# Interface edits in a minibinder against an exonuclease domain-containing protein

The target is an exonuclease domain-containing protein from the Bacillus cereus group.

Target sequence: MDRDQFVLLDTETIGLTLTDQIIEISVIDLNGNILLNSLVKPTINIPAEAASIHGITNAMVHDAPSWKAIYKELREVTVGKTLLIYNDEYDIGMIENTCIANKIEFKNLRILNPNVL

Starting binder sequence: ERRTIEFERIVSSGDEDGPYTVKAFFDDDGRITELEVTLTFPDGSRHTATQKFKYAPNPAELERILRRIERVFRVLLALQ

Predicted structure:
Amino acid sequence: MDRDQFVLLDTETIGLTLTDQIIEISVIDLNGNILLNSLVKPTINIPAEAASIHGITNAMVHDAPSWKAIYKELREVTVGKTLLIYNDEYDIGMIENTCIANKIEFKNLRILNPNVL
Amino acid sequence: ERRTIEFERIVSSGDEDGPYTVKAFFDDDGRITELEVTLTFPDGSRHTATQKFKYAPNPAELERILRRIERVFRVLLALQ
Repeated sequence: MDRDQFVLLDTETIGLTLTDQIIEISVIDLNGNILLNSLVKPTINIPAEAASIHGITNAMVHDAPSWKAIYKELREVTVGKTLLIYNDEYDIGMIENTCIANKIEFKNLRILNPNVL
Repeated sequence: ERRTIEFERIVSSGDEDGPYTVKAFFDDDGRITELEVTLTFPDGSRHTATQKFKYAPNPAELERILRRIERVFRVLLALQ
């Protein structure tokens, strides 16, 4: 199997609503190399209740990169790859929402849910 | 010289199990600086992933990192 065609993507978000944003994103290839692992500064505050669940606070993201910078890196590390995403509908929706919140054009990604393997 | 802690876990995909070892490395101040995670396939071959940290992760961050690496290992087992 040519493992180089795949990367695994996962996100953490402020909360679970359609208006929430990505605050952490990870891209790992199938050799175990972490191609992207970063906090993201959201455009809104992180409620204390949400932070108690995922452990990411407003202080932690205060100096984190913007989504604009992170989306650029995401596009670069995923060029020509199929993205393996366990929560594919959720994570793609959050990428779209975070693009909208930051006025960035969302572009199509090639996705496969690893549960179908 | 470097202080390390090592423990074993099991990842499963379908009918296949893969033990994997987590090895944490610490600096002189007791902060974690590196994780080395090794999957052992049923045929005995091994696959290692490494994460280095500039700042030590809190427990929730560490659990997410380990879970994400485990998900990679689950894919590797499924594709074998």

Every structure and binding outcome described here comes from computation rather than experiment.

## The binder's helix and neighboring strands

The first variant, V72I in the binder's helix, is predicted to destabilize the complex greatly. Val72 rests against target Leu8, Ile28 and Leu30, whereas the isoleucine variant cannot be reliably placed on the target. An extra methylene may be more than this hydrophobic patch accommodates.

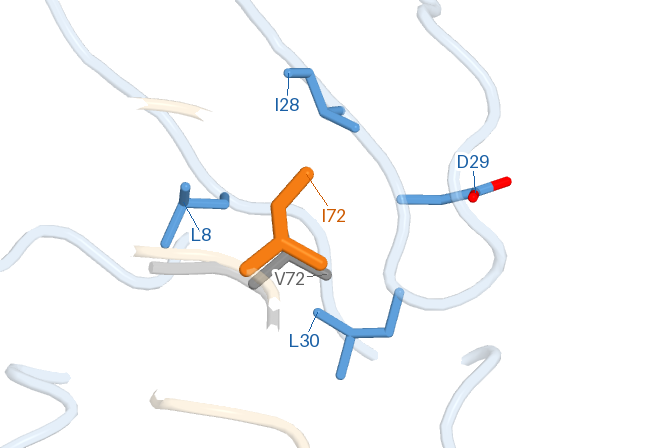
V72I is shown with the old side chain in gray, the new one in orange, and target Leu8, Ile28 and Leu30 in blue. Dashes in these pictures mark polar contacts in a single prediction; only those that persist from model to model count as bonds in the text.

A49S, in the fourth strand, is predicted to be neutral and is not kept. Ala49 only grazes target Gly32, and serine finds no lasting partner. Binder Val72 and Leu76 lose touch with target Leu8 and Leu30, respectively, at no evident cost.

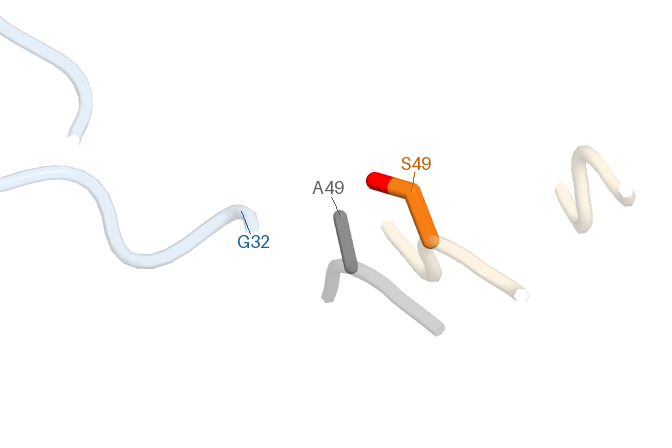
A49S is shown beside target Gly32.

With F41Q/A49R/V75D/A78V, predicted binding is much weaker, and no dependable bound arrangement emerges. Originally, strand residues Phe41 and Ala49 brush target Arg3 and Gly32, while in the helix Ala78 meets target Leu117 and Val75 nestles among target Leu30, Leu84 and Pro114. Burying a charged aspartate there is a plausible cause, although no edit is isolated.

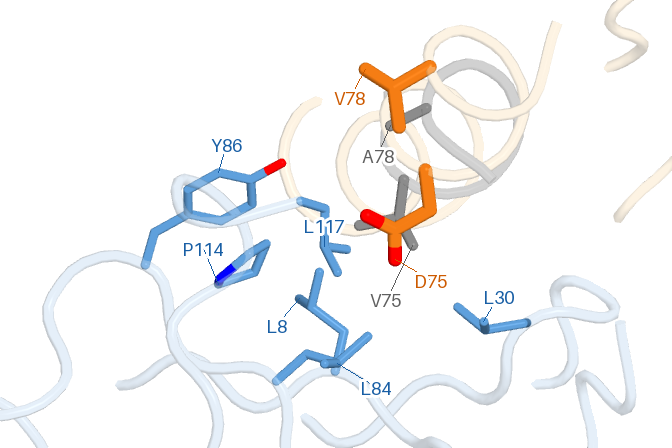
V75D/A78V is overlaid on the earlier design's pose, near target Leu30, Leu84, Pro114 and Leu117.

The helix variant A60H/R71W/V72L/L76E is predicted to be strongly deleterious. In the starting design, Ala60 skims target His54 and Gly55, Arg71 engages target Asp10 and Tyr86, Val72 occupies its hydrophobic patch, and Leu76 lies against target Arg3 and Leu30. The variant has no trustworthy placement; added bulk and a charge beside target Leu30 could both contribute.

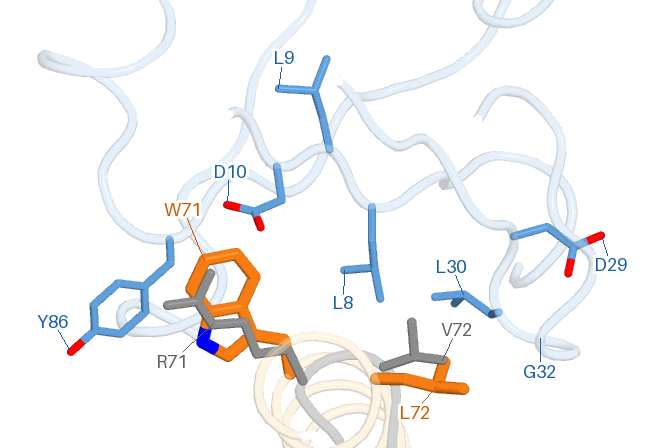
R71W/V72L appears with target Leu8, Asp10, Leu30 and Tyr86.

## Around target Glu24 and Ile34

Predicted affinity decreases sharply with E61D, near the start of the helix. Glu61 sits close to the like charge of target Glu24, and aspartate keeps that charge on a shorter side chain. The model finds no convincing complex, a result the original contacts do not explain.

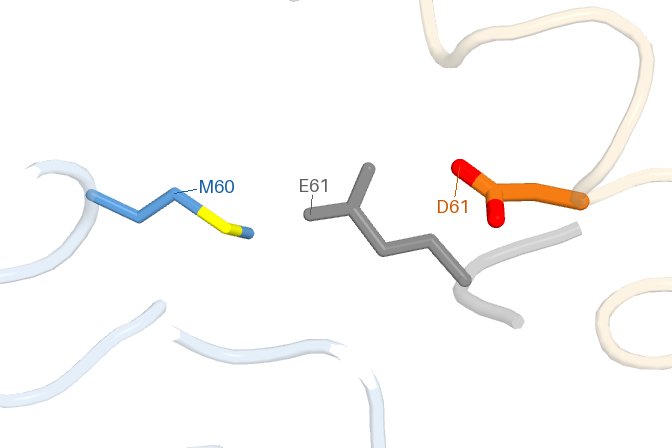
E61D is superimposed on the earlier design's pose beside target Met60.

E61W is predicted to diminish binding, though less severely. Tryptophan removes the like-charge pairing, hydrogen-bonds to target Glu24 and leans on target Leu39, Gly55, Ile56 and Met60. However, binder Val72 loses target Leu30, so the bulky ring may gain local contacts at the expense of the helix's seating.

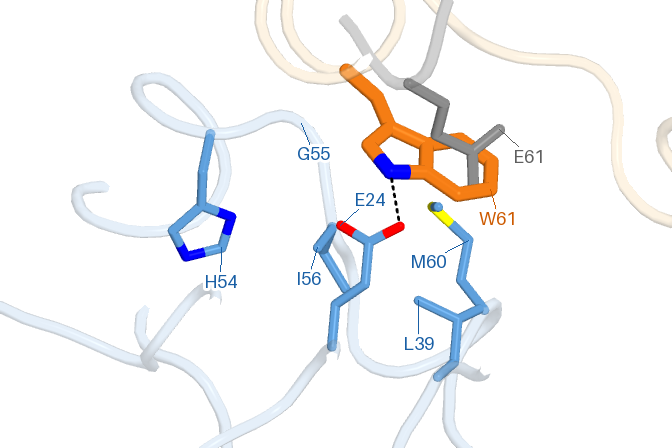
E61W is drawn among target Glu24, Leu39, Gly55, Ile56 and Met60.

Q51M, in the fourth strand, leaves predicted binding essentially unchanged and is not carried forward. Glutamine and methionine both lie against target Ile34, suggesting that their similar reach matters more to this contact than their polarity.

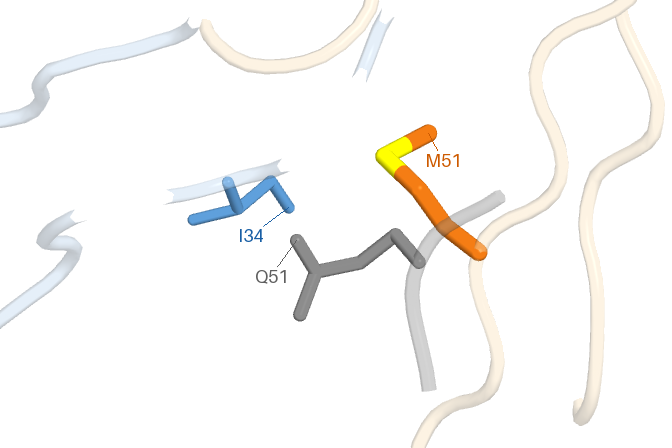
Q51M is shown next to target Ile34.

## Along the helix face

A60I/E61R/V72Q/L76Q is predicted to destabilize the complex severely, leaving its geometry uncertain. Isoleucine adds bulk near target His54, and arginine could in principle pair with target Glu24. The glutamines replace Val72 and Leu76, both nonpolar partners of target Leu30. Losing that hydrophobic surface may be costly, but the effects cannot be separated.

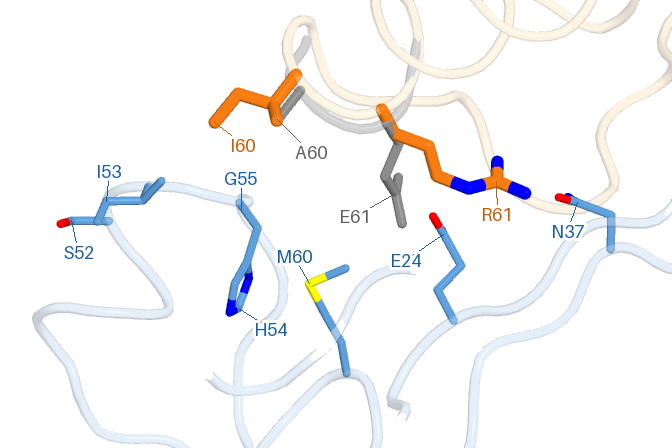
A60I/E61R is laid over the earlier design's pose, near target Glu24, His54, Gly55 and Met60.

For A49N/V75W, predicted binding is far weaker, with no credible docking. Asparagine enlarges a strand residue beside target Gly32, and tryptophan replaces the compact valine bordered by target Leu30, Leu84 and Pro114. Crowding at either site could be responsible.

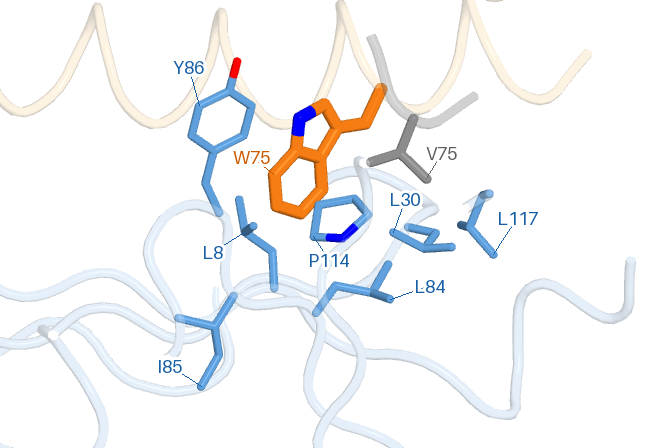
V75W appears with target Leu8, Leu30, Leu84 and Pro114.

R71N is predicted to boost binding and replaces the starting sequence as the best design so far. Asparagine gives up the arginine's salt bridge to target Asp10 but stays against target Tyr86, and binder Val75 now also reaches target Leu8. The shorter side chain may let the helix settle more snugly on the hydrophobic patch, outweighing the lost ion pair.

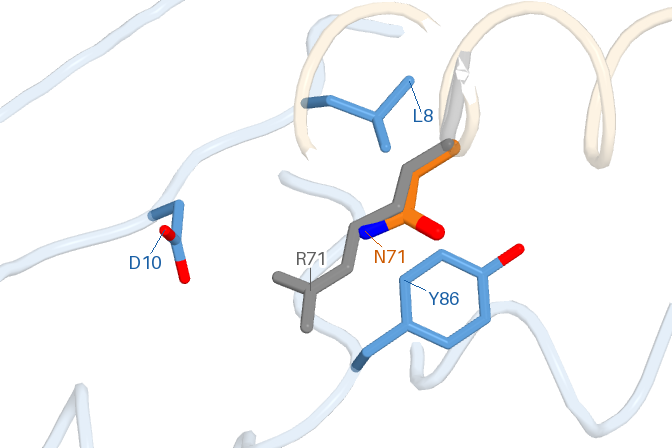
R71N is shown with target Leu8, Asp10 and Tyr86.

Adding R64S/A78L to that design is predicted to be highly deleterious. Arg64 forms salt bridges with target Glu12 and Glu24 and a hydrogen bond to the backbone of target His54, while Ala78 now only grazes target Leu117. The variant's binding mode is unresolved. Serine lacks the charge and reach for that network, though the larger leucine may also contribute.

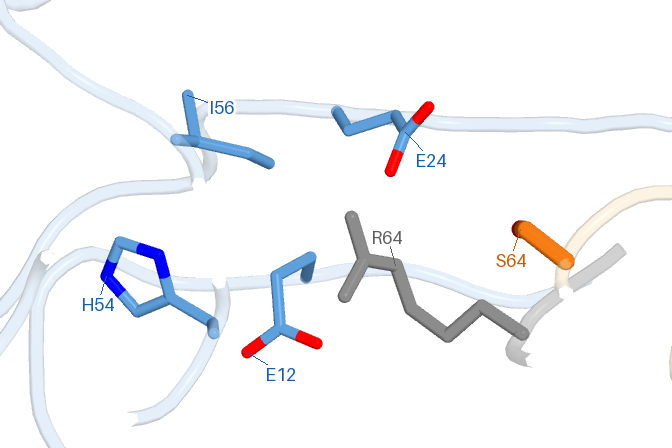
R64S is drawn with target Glu12, Glu24, His54 and Ile56.

## The third strand

Predicted affinity increases with E34R/F41V, and both strand edits join R71N in the best design so far. Binder position 34 has no persistent target contact before or after, and valine drops the faint contact of Phe41 with target Arg3. Elsewhere, binder Ala49 settles against target Gly32, and binder Gln51 hydrogen-bonds to target Asn37. The benefit appears indirect, perhaps through a shift of the sheet, and cannot be assigned to either edit.

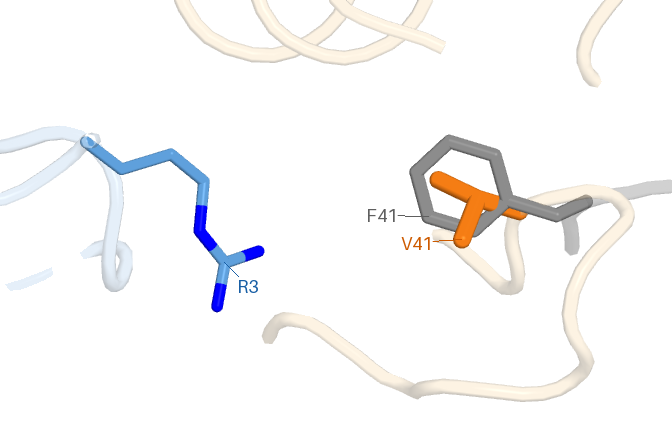
F41V is shown beside target Arg3.

## The target's acidic patch and His54

R64I/V75I is predicted to diminish binding drastically, and the binder no longer adopts a well-defined position. Ile64 cannot reproduce the arginine's salt bridges to target Glu12 and Glu24, while Ile75 may crowd the valine's site among target Leu8, Leu30, Leu84 and Pro114. Either helix edit could account for the result.

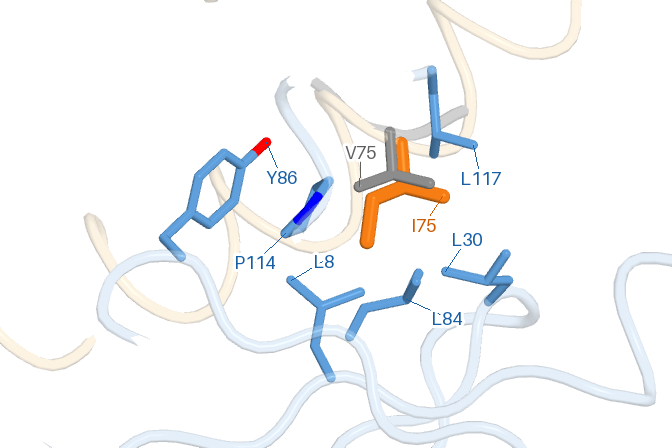
V75I is overlaid on the earlier design's pose, among target Leu8, Leu30, Leu84 and Pro114.

With R68F/I69A in the middle of the helix, predicted binding is much weaker. Phenylalanine keeps the arginine's packing against target Asp10 and Ser26 and adds target Leu8, Leu9 and Ile28, but forfeits salt bridges to target Asp10 and Glu24. Ala69 loses the isoleucine's light touch on target Ile28, and binder Gln51 leaves target Ile34. Extra nonpolar contact seems a poor substitute for charge pairing here, although R68F is not tested alone.

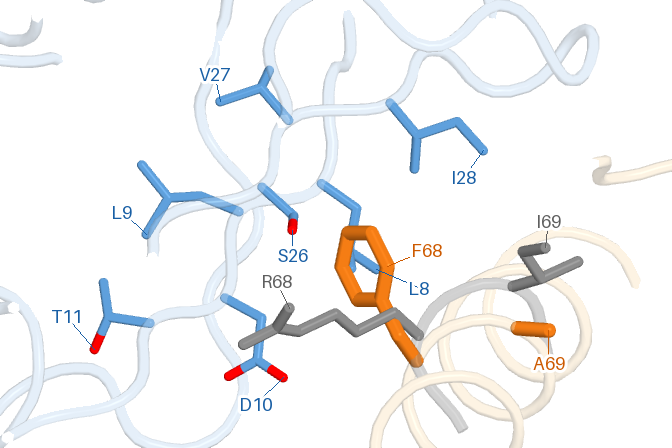
R68F/I69A appears with target Leu8, Leu9, Asp10, Ser26 and Ile28.

A60G causes a large decrease in predicted affinity. Ala60 rests on target His54, which glycine scarcely reaches. Some packing is gained elsewhere, but binder Arg64 loses its salt bridge to target Glu12, and binder Gln51 its hydrogen bond to target Asn37. Glycine may both remove a useful support and loosen the start of the helix.

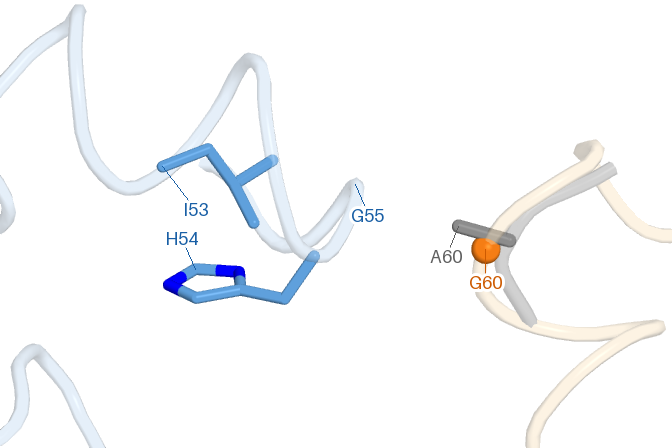
A60G is shown with target Ile53, His54 and Gly55.

## Around target Gly32 and Gly55

A49Y/N58F is predicted to destabilize the complex markedly, yielding no reliable structure for it. Strand residue Ala49 fits against target Gly32, where tyrosine may lack room. Loop residue Asn58 hydrogen-bonds to the backbone of target Gly55, which a phenylalanine side chain cannot do. Their individual costs are unknown.

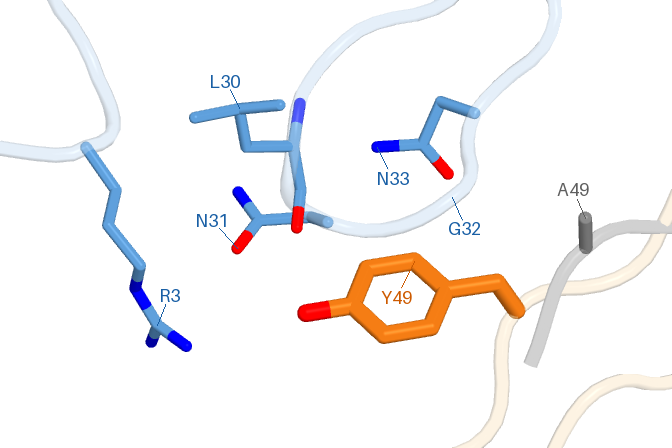
A49Y is superimposed on the earlier design's pose, near target Leu30, Asn31 and Gly32.

Predicted binding is weaker with V72F. The ring retains target Ile28 and Leu30 but trades the valine's contact with target Leu8 for Gly32. Binder Ala49 loses that same glycine, and binder Gln51 parts from target Ile34 and Asn37, suggesting that the ring displaces the neighboring strand. As with V72I, a side chain larger than valine seems to fit poorly.

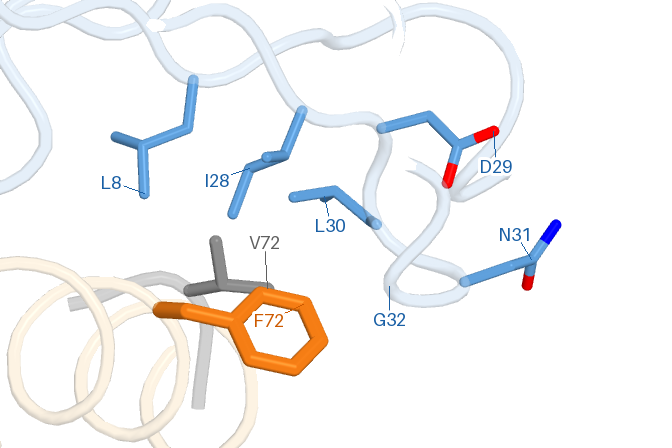
V72F is drawn with target Leu8, Ile28, Leu30 and Gly32.

V41L/Q51M/A60K/I65S is predicted to be beneficial, and its edits are kept. In the helix, Lys60 extends the alanine's contact with target His54 to Ile53 and Gly55, while Ser65, like the isoleucine before it, has no stable target partner. In the sheet, Leu41 brushes target Arg3, which binder Leu76 also contacts. Met51 lies against target Asn37, giving up the glutamine's hydrogen bond there and its contact with target Ile34. Lysine's broader packing may help, but no edit can be credited alone, and Q51M is predicted to be neutral in the starting background.

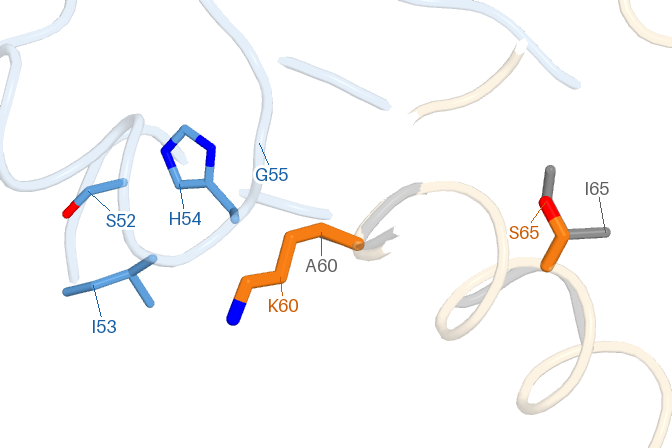
A60K/I65S appears with target Ser52, Ile53, His54 and Gly55.

## The interface as a whole

The best design overall carries E34R/F41L/Q51M/A60K/I65S/R71N relative to the start, and its predicted binding is far stronger, with a confidently modelled interface.

Final binder sequence: ERRTIEFERIVSSGDEDGPYTVKAFFDDDGRITRLEVTLTLPDGSRHTATMKFKYAPNPKELERSLRRIENVFRVLLALQ

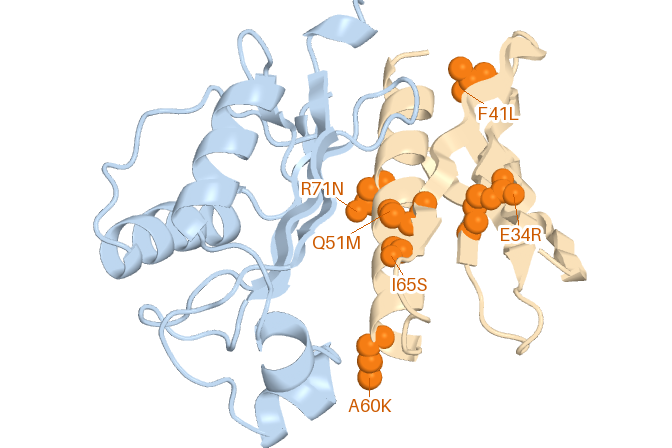
The whole final complex shows the target in pale blue and the binder in pale orange, with side chains that differ from the start as orange spheres.

The predictions favor a helix that presents a basic stretch followed by a hydrophobic one. Long, positive side chains suit the target's acidic patch: binder Arg64 pairs with target Glu12 and Glu24, Arg67 with target Asp10, and Arg68 with target Asp10 and Glu24. At binder position 71, however, asparagine against target Tyr86 is preferred to another arginine. Compact valines at binder positions 72 and 75 cover target Leu8, Ile28, Leu30, Leu84 and Pro114, and binder Leu76 and Leu79 extend the packing toward target Met1, Arg3 and Leu117.

At the edges, the favored design keeps a small residue at position 49 facing target Gly32, Asn58 bonded to the backbone of target Gly55, and a side chain at position 60 that reaches target His54. Binder Glu61 is preferred to aspartate or tryptophan despite its acidic neighbor.

The predictions argue against enlarging binder Val72 or placing glycine at position 60. Less directly, since those edits come in combinations, they also disfavor removing Arg64 or Arg68, adding bulk or charge at 75, making 72 or 76 polar, and placing a large residue at 49.